A surface that mixes exposed leucines and methionines with lysines, arginines and acidic side chains poses a chemical problem: a binder has to cover the greasy parts while leaving each charge either a partner or access to water. The surface here belongs to a STAS domain-containing protein from Helicobacter, and the binder is a 94-residue helical minibinder. All structures are predicted, and every shift in binding is a computer's estimate from them, not a measurement.

Target sequence: MKLEAQLLEDNQIKITCTGKYKPQRDRMEFKNFFCSTLTQYPQSKSVVVSFEQPNIDMNILGLLLKFIKIDSYEIHLLVLHYSCFRMLEDLYLLEKFNVKYQKVSV

Starting binder: SKSVEEIVKIFDRFLEELKERLVEALKKKGKDPEEIAKEIIQEAIIEFNDFLEENEAELEPDEDLYMEALLEKIRAAREFFEEKLEELREEEEA

Computed backbone of the complex, before any changes:
Amino acid sequence: MKLEAQLLEDNQIKITCTGKYKPQRDRMEFKNFFCSTLTQYPQSKSVVVSFEQPNIDMNILGLLLKFIKIDSYEIHLLVLHYSCFRMLEDLYLLEKFNVKYQKVSV
Amino acid sequence: SKSVEEIVKIFDRFLEELKERLVEALKKKGKDPEEIAKEIIQEAIIEFNDFLEENEAELEPDEDLYMEALLEKIRAAREFFEEKLEELREEEEA
């Protein structure tokens, strides 16, 4: 999985997750990258995470929820697959993560 | 390390505890039970994440099977809650 971060206007962080997710390889890498990025931009409490993958690991969702509930972060998910949107809907997470579905043009 | 079957049994216990919490949400007067249920499920996701992190050394290397089993249990709990909520709303309309 490829991870990139940038600071947007109004001090919003954007993290882009592309490529294939493999739990054994990428779970800790995502956690370390996400936490390191937040430390790099301590003035920001708003994060957009773009997921190219068709599903999001429950461990990633749990990590993000902890930042919302414990550390008062505002987190927005941008998902490119309808299956990912449906998974988040099934978990009652659409409002919590301010989820937006962006269909990739055919 | 724990087998997938052992982990599924632990998740079945979490499912039953989750169902109990969701039923209690339906009994709370003056609160929106759907909003309480969303919070309960979000807390359960955090608890599952904490469980998996604390037990990583004991888990099978094929974590995709654990994720599928966990997702299935949460979907079942949501379906159970929605069924109970619909029953409650039908009683209120009668």

The binder starts with helices 2 and 3 against the target. Its Ile45, Leu70 and Ile74 meet a nonpolar patch that includes target Met58, Leu61, Leu65 and Leu91, and salt bridges form on either side.

Round 1. The change p.Asn49Tyr, applied to this binder, yields a tighter predicted binder of the target. Asn49, on helix 2, rests against target Asn59 and Gly62. Tyrosine keeps both contacts, extends to target Leu63 and Lys66, and hydrogen-bonds to target Lys31. Glycine leaves room on the face of a helix, which probably suits a broad ring with a polar tip. Binder Glu43 also gains a salt bridge to target Lys69, and this design becomes the current lead.

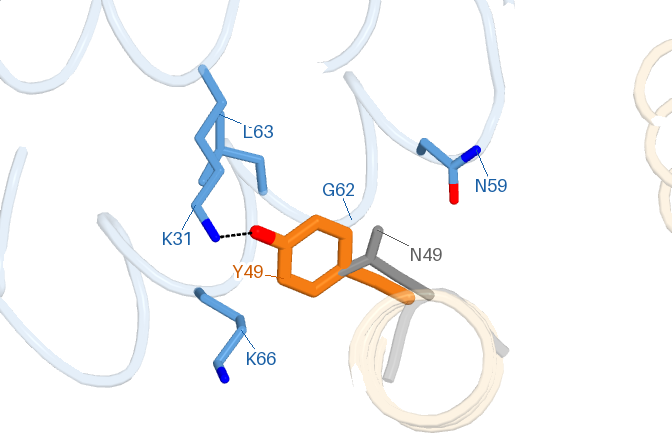
The site of p.Asn49Tyr, with the old side chain in gray, the new one in orange, and target Lys31, Asn59, Gly62, Leu63 and Lys66 in blue. These views use one predicted model apiece and draw its polar contacts as dashes; a bond that most other predictions lack is treated as absent in the text.

Round 2. Binding is evaluated for p.Ala37Leu, which is predicted to hurt it. On helix 2, leucine only grazes target Tyr92, just as alanine does. Meanwhile binder Ile45 loses target Leu93, and target Asp90 loses both its salt bridge to binder Arg75 and its backbone hydrogen bond to binder Arg78. The extra bulk may shift the helices while adding no useful contact. Ala37 stays.

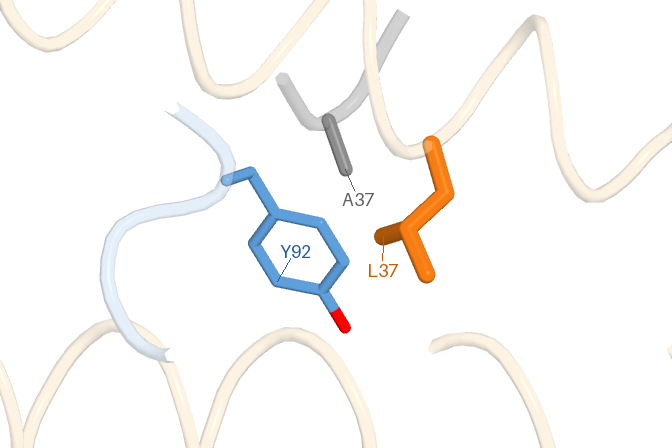
The change p.Ala37Leu beside target Tyr92.

Round 3. The change p.Arg78Lys leaves the design about as good a binder in the model. Arg78, on helix 3, lies against target Asp90 and Tyr92. Lysine preserves that packing and the hydrogen bond to the Asp90 backbone, but gives up the salt bridge to Asp90 and the hydrogen bond to Tyr92. A long, positive side chain appears sufficient in this setting, but with no gain the current lead keeps arginine.

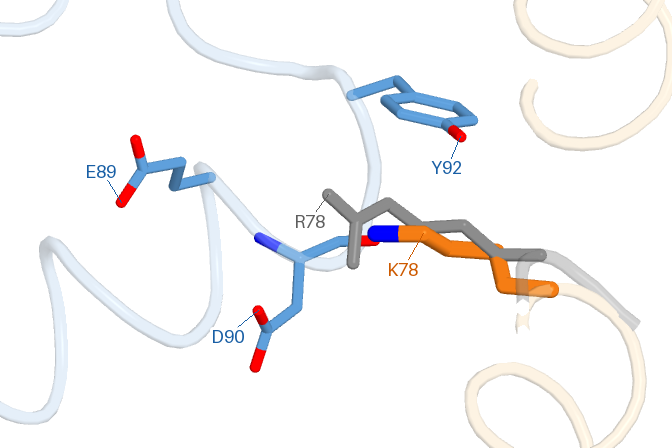
The change p.Arg78Lys with target Glu89, Asp90 and Tyr92.

Round 4. Introduce p.Gln42Tyr, p.Phe48Leu and p.Leu52Arg, all on helix 2, and what you get is no real shift in predicted binding. Tyr42 keeps glutamine's contacts with target Leu65 and Lys96, and trades Leu93 for Lys69, whose backbone it hydrogen-bonds. Leu48 touches target Met58, as phenylalanine does. Where Leu52 only brushes target Arg27 and Asn59, arginine hydrogen-bonds to Asn59 but brings a positive charge close to Arg27. Gains and costs may cancel, and none of the changes is kept.

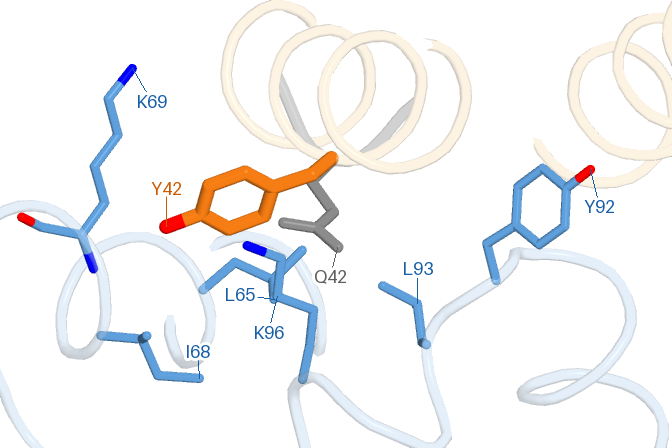
The change p.Gln42Tyr among target Leu65, Lys69, Leu93 and Lys96.

Round 5. As a result of p.Ile45Phe and p.Glu56Asp, much of the computed affinity toward the target is lost. Ile45, on helix 2, sits among target Met58, Leu61, Leu65 and Leu93. Phenylalanine reaches Leu91 but lets go of Leu61, and binder Gln42 loses target Leu93. In the binder's loop, Asp56 retains glutamate's salt bridge to target Arg27. A poorly fitting ring is therefore the likelier cause, although the pair is not separated. Both are dropped.

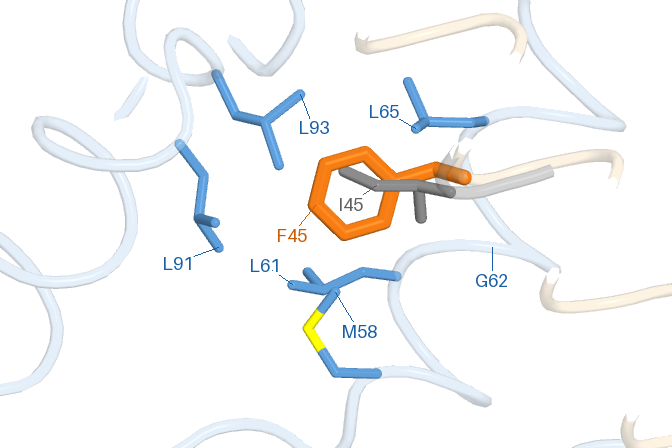
The change p.Ile45Phe among target Met58, Leu61, Leu65, Leu91 and Leu93.

Round 6. Modelled binding after p.Tyr49Glu, p.Pro61Val and p.Arg78Lys is about the same. The binder, however, docks differently. Glu49 leaves the tyrosine's site around target Gly62 and pairs with target Lys69 and Lys96. In the loop, Val61 lacks proline's contact with target Gln24, while Lys78 keeps only the salt bridge to target Asp90. Because the arrangement differs, the tie says little about how glutamate would suit the original site. The current lead stands.

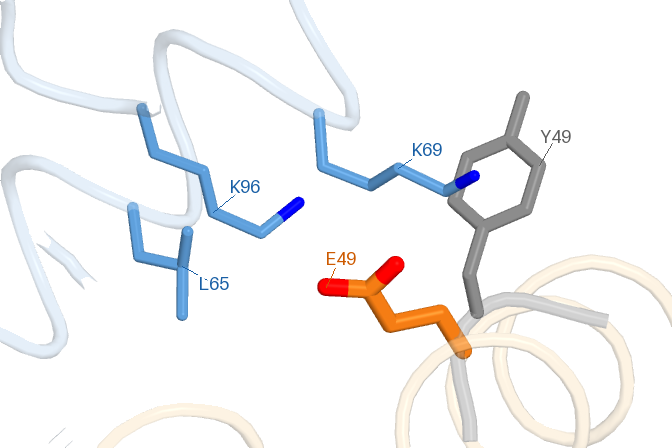
The change p.Tyr49Glu with target Leu65, Lys69 and Lys96, the old binder laid onto the new pose.

Round 7. Applied together, p.Ile41Lys, p.Ile45Met and p.Phe48Trp yield a far looser predicted binder. In the current lead these helix 2 residues form a nonpolar strip: Ile41 on target Leu91 and Tyr92, Ile45 in the leucine-rich patch, and Phe48 on target Met58. The variant cannot be placed reliably, so its contacts are unknown. Adding a charge to this strip while reshaping the rest plausibly spoils the fit, and the set is discarded.

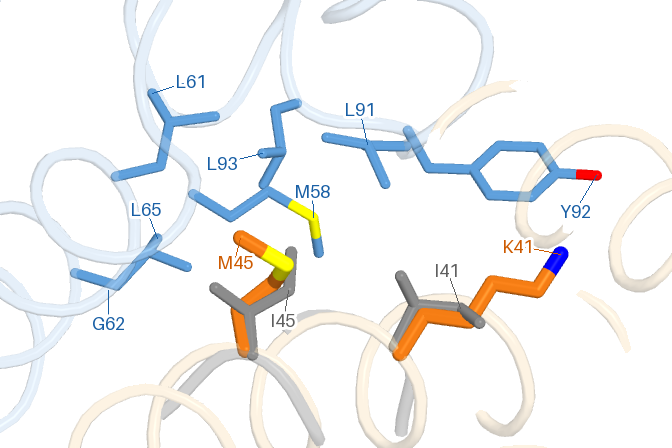
The changes p.Ile45Met and p.Ile41Lys with target Met58, Leu61, Leu65, Leu91 and Tyr92.

Round 8. Binding is evaluated for p.Glu39Arg, p.Ile45Gly and p.Asp64Asn, which hurt it badly in the model. Beforehand, binder Glu39 has no lasting target contact, and Asp64 on helix 3 touches target Pro23. Afterwards no trustworthy complex emerges. Glycine removes the side chain covering target Leu61 and its neighbours, and it also tends to destabilize helices, so it is the main suspect without being isolated. Nothing carries forward.

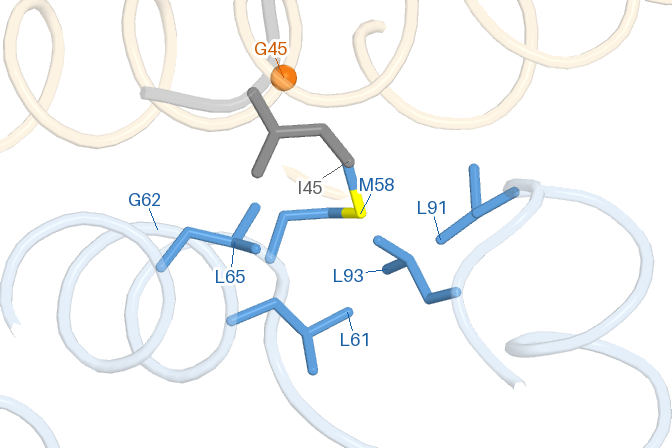
The change p.Ile45Gly with target Met58, Leu61, Leu65 and Leu93, the variant laid onto the earlier pose.

Round 9. The changes p.Glu39Lys and p.Glu63Gln leave predicted binding essentially level. Binder position 39 makes no steady contact with either charge. On helix 3, Glu63 skims target Pro23 and Gln24, whereas glutamine leans on target Arg27 and hydrogen-bonds to it. The salt bridge from binder Glu43 to target Lys69 disappears, perhaps offsetting that gain. The current lead is unchanged.

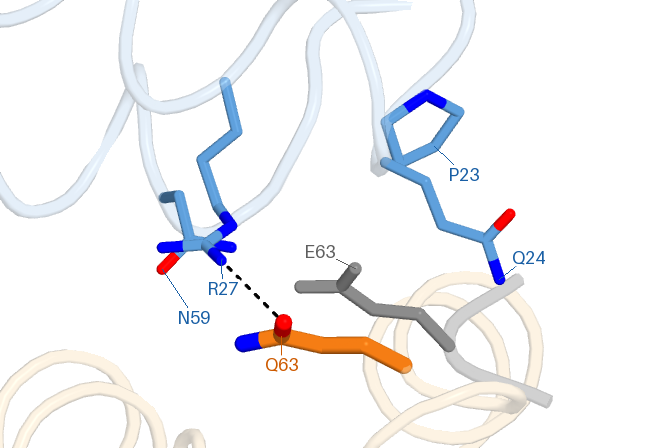
The change p.Glu63Gln with target Pro23, Gln24, Arg27 and Asn59.

Round 10. Introduce p.Lys38Phe, p.Glu63Asp and p.Asp64Trp and what you get is a steep decline in expected binding. Lys38, on helix 2, lies along target Tyr92 and pairs with target Glu95, while binder Glu63 and Asp64 sit near target Pro23. Phenylalanine cannot form that salt bridge, and tryptophan may crowd the proline. With no dependable placement of the variant, both explanations remain guesses. The changes are set aside.

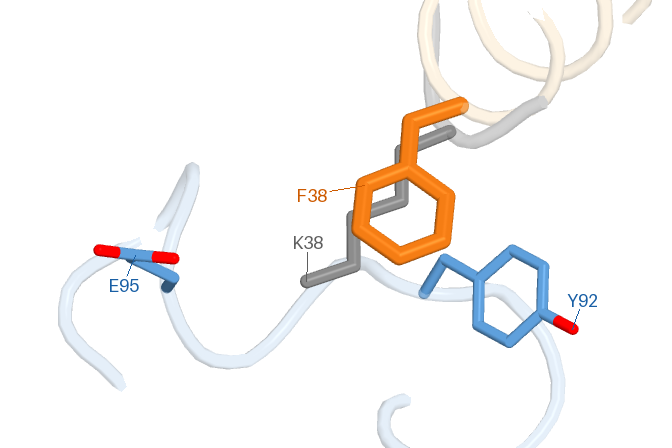
The change p.Lys38Phe with target Tyr92 and Glu95.

Round 11. As a result of p.Phe14Arg, p.Ala57Pro and p.Glu83Lys, predicted affinity is gained. These positions lie on helix 1, in the loop after helix 2, and on helix 3, and none holds a target contact before or after. Elsewhere, binder Glu53 settles against target Lys31, and binder Glu63 meets target Tyr21 while nearing the like charge of target Asp57. Binder Glu43, Ile45 and Glu82 lose their links to target Lys69, Leu93 and Tyr92, respectively. These contacts do not explain the gain, though proline might stiffen the loop. All three changes enter the current lead.

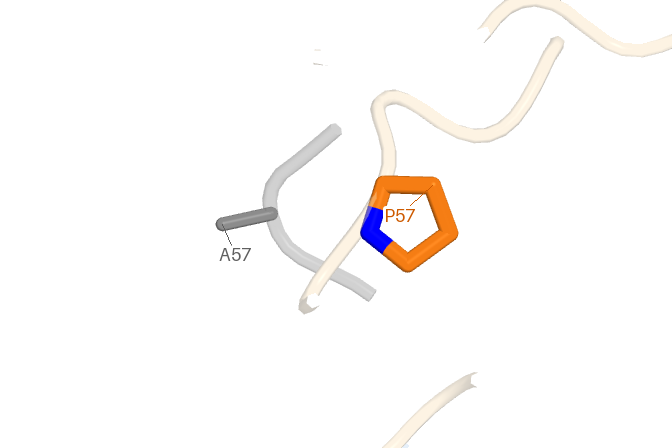
The change p.Ala57Pro, the old binder laid onto the new pose, with no target residue near enough to draw.

Round 12. Computed binding after p.Ile45Lys is far weaker. Ile45 now nestles among target Met58, Leu61, Leu65 and Leu91, and with lysine there the model finds no convincing way to dock the binder. This single change isolates the position. The likely cost is stripping water from a charged amine among side chains that offer it no partner. Isoleucine stays.

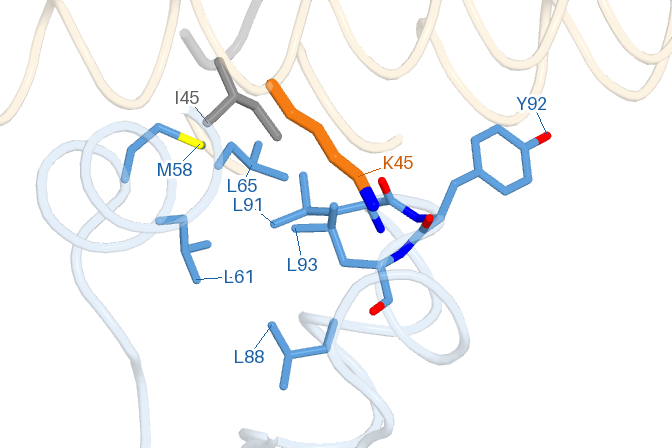
The change p.Ile45Lys with target Met58, Leu61, Leu65 and Leu91, the variant laid onto the earlier pose.

Round 13. The change p.Arg78Lys, now made on the lead from round 11, leaves the design a weaker predicted binder. Lysine still lies against target Asp90 and Tyr92 and bonds to the Asp90 backbone, but lacks arginine's salt bridge and its hydrogen bond to Tyr92. The same losses are tolerated in round 3, so their cost seems to depend on context. Possibly arginine matters more now that binder Glu82 no longer bonds to Tyr92. Arg78 is retained.

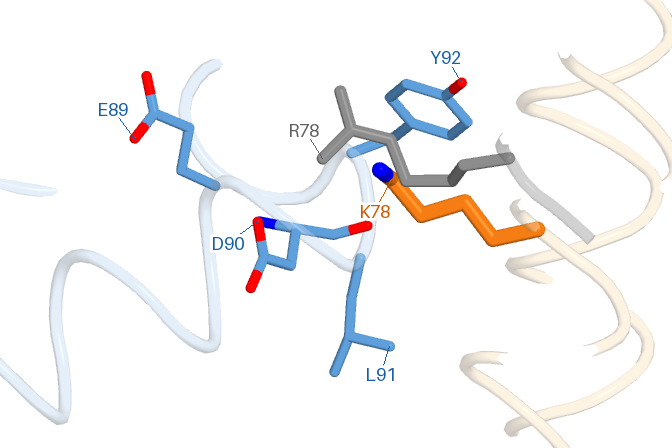
The change p.Arg78Lys with target Glu89, Asp90, Leu91 and Tyr92.

Round 14. Applied to the current lead, p.Lys31Thr and p.Phe48His yield a far tighter predicted binder. Binder position 31, in a loop, has no steady target contact in either form. His48 keeps phenylalanine's contact with target Met58 and adds Asn59, suggesting that a smaller, polar ring suits this boundary between greasy and polar surface. Binder Pro57 now touches target Arg27 and makes a backbone hydrogen bond to Gln24. Binder Glu63 moves from target Tyr21 to Lys22, away from the charge of Asp57, while binder Met67 loses target Met58. Histidine is the more obvious contributor, but neither change is tested alone. Both are kept.

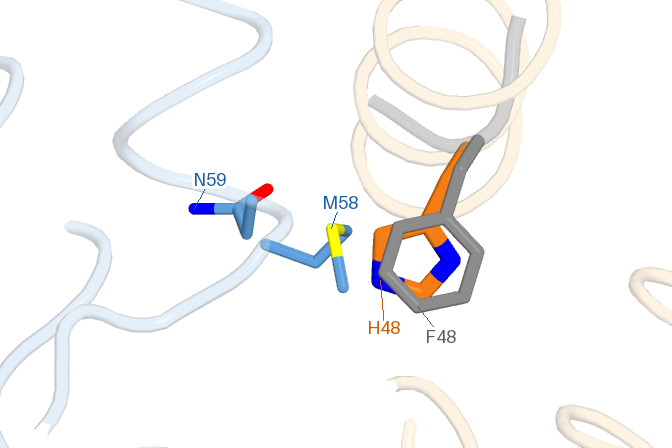
The change p.Phe48His with target Met58 and Asn59.

Round 15. Binding is evaluated for p.Lys38Ile, p.Pro57Asp and p.Arg78Val, which are predicted to hurt it severely. Ile38 touches target Tyr92 as lysine does, but the new aspartate loses proline's hold on target Gln24 and Arg27. Valine merely grazes target Leu91, abandoning arginine's network with Glu89, Asp90 and Tyr92. Binder Leu59 and Ile41 lose contacts too, and a new salt bridge from binder Glu63 to target Arg27 does not compensate. The damage appears spread over both ends of the interface, and the current lead stands.

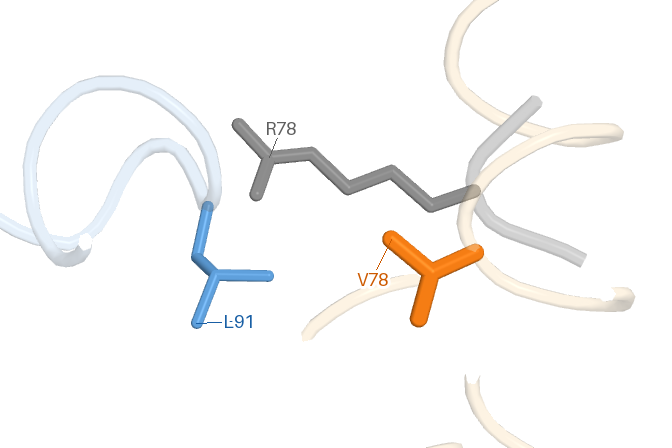
The change p.Arg78Val with target Leu91, the old binder laid onto the new pose.

Round 16. The changes p.Leu52Lys and p.Leu70Arg leave the design a much weaker binder in the model. In the current lead, Leu52 rests on target Arg27 and Asn59, and Leu70 on helix 3 covers target Met58. The variant has no reliable docked structure. Lysine may repel Arg27, but a positive charge at 52 is tolerated within the round 4 combination, so suspicion falls more on putting arginine against Met58. Neither is kept.

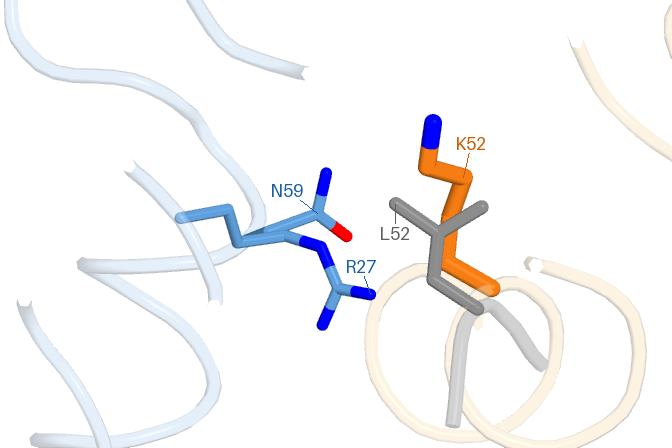
The change p.Leu52Lys with target Arg27 and Asn59.

The best design is the lead from round 14, carrying p.Phe14Arg, p.Lys31Thr, p.Phe48His, p.Asn49Tyr, p.Ala57Pro and p.Glu83Lys. It is predicted to bind far better than the start, with a confidently modelled interface.

Final binder: SKSVEEIVKIFDRRLEELKERLVEALKKKGTDPEEIAKEIIQEAIIEHYDFLEENEPELEPDEDLYMEALLEKIRAAREFFEKKLEELREEEEA

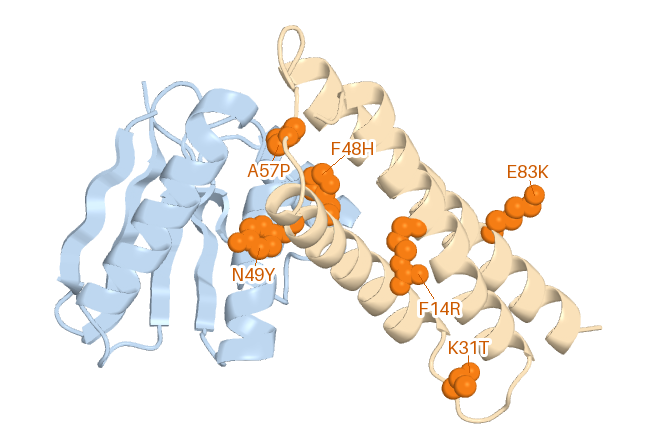
The whole final complex, with the target pale blue, the binder pale orange, and side chains that differ from the start as orange spheres.

Against this target, the predictions favor a nonpolar centre, with binder Ile41, Ile45, Leu70, Leu71 and Ile74 covering the patch around target Met58, Leu61, Leu65 and Leu91. Beside it they favor rings with polar groups: Tyr49 over target Gly62, supported by a single change, and His48 at target Met58 and Asn59, supported only as part of a pair. At one edge, binder position 78 does best with a long, positive side chain, preferably arginine, reaching target Asp90 and Tyr92. Across the site, the best design sets its Pro57 loop against target Gln24 and Arg27, and offers the acidic Asp50 and Glu53 to target Lys66, Arg27 and Lys31.

The predictions argue most clearly against a positive charge at binder position 45, and every variant that replaces this isoleucine fares far worse. On the less certain evidence of combined changes, they also discourage positive charges at 41 and 70 and a short nonpolar side chain at 78.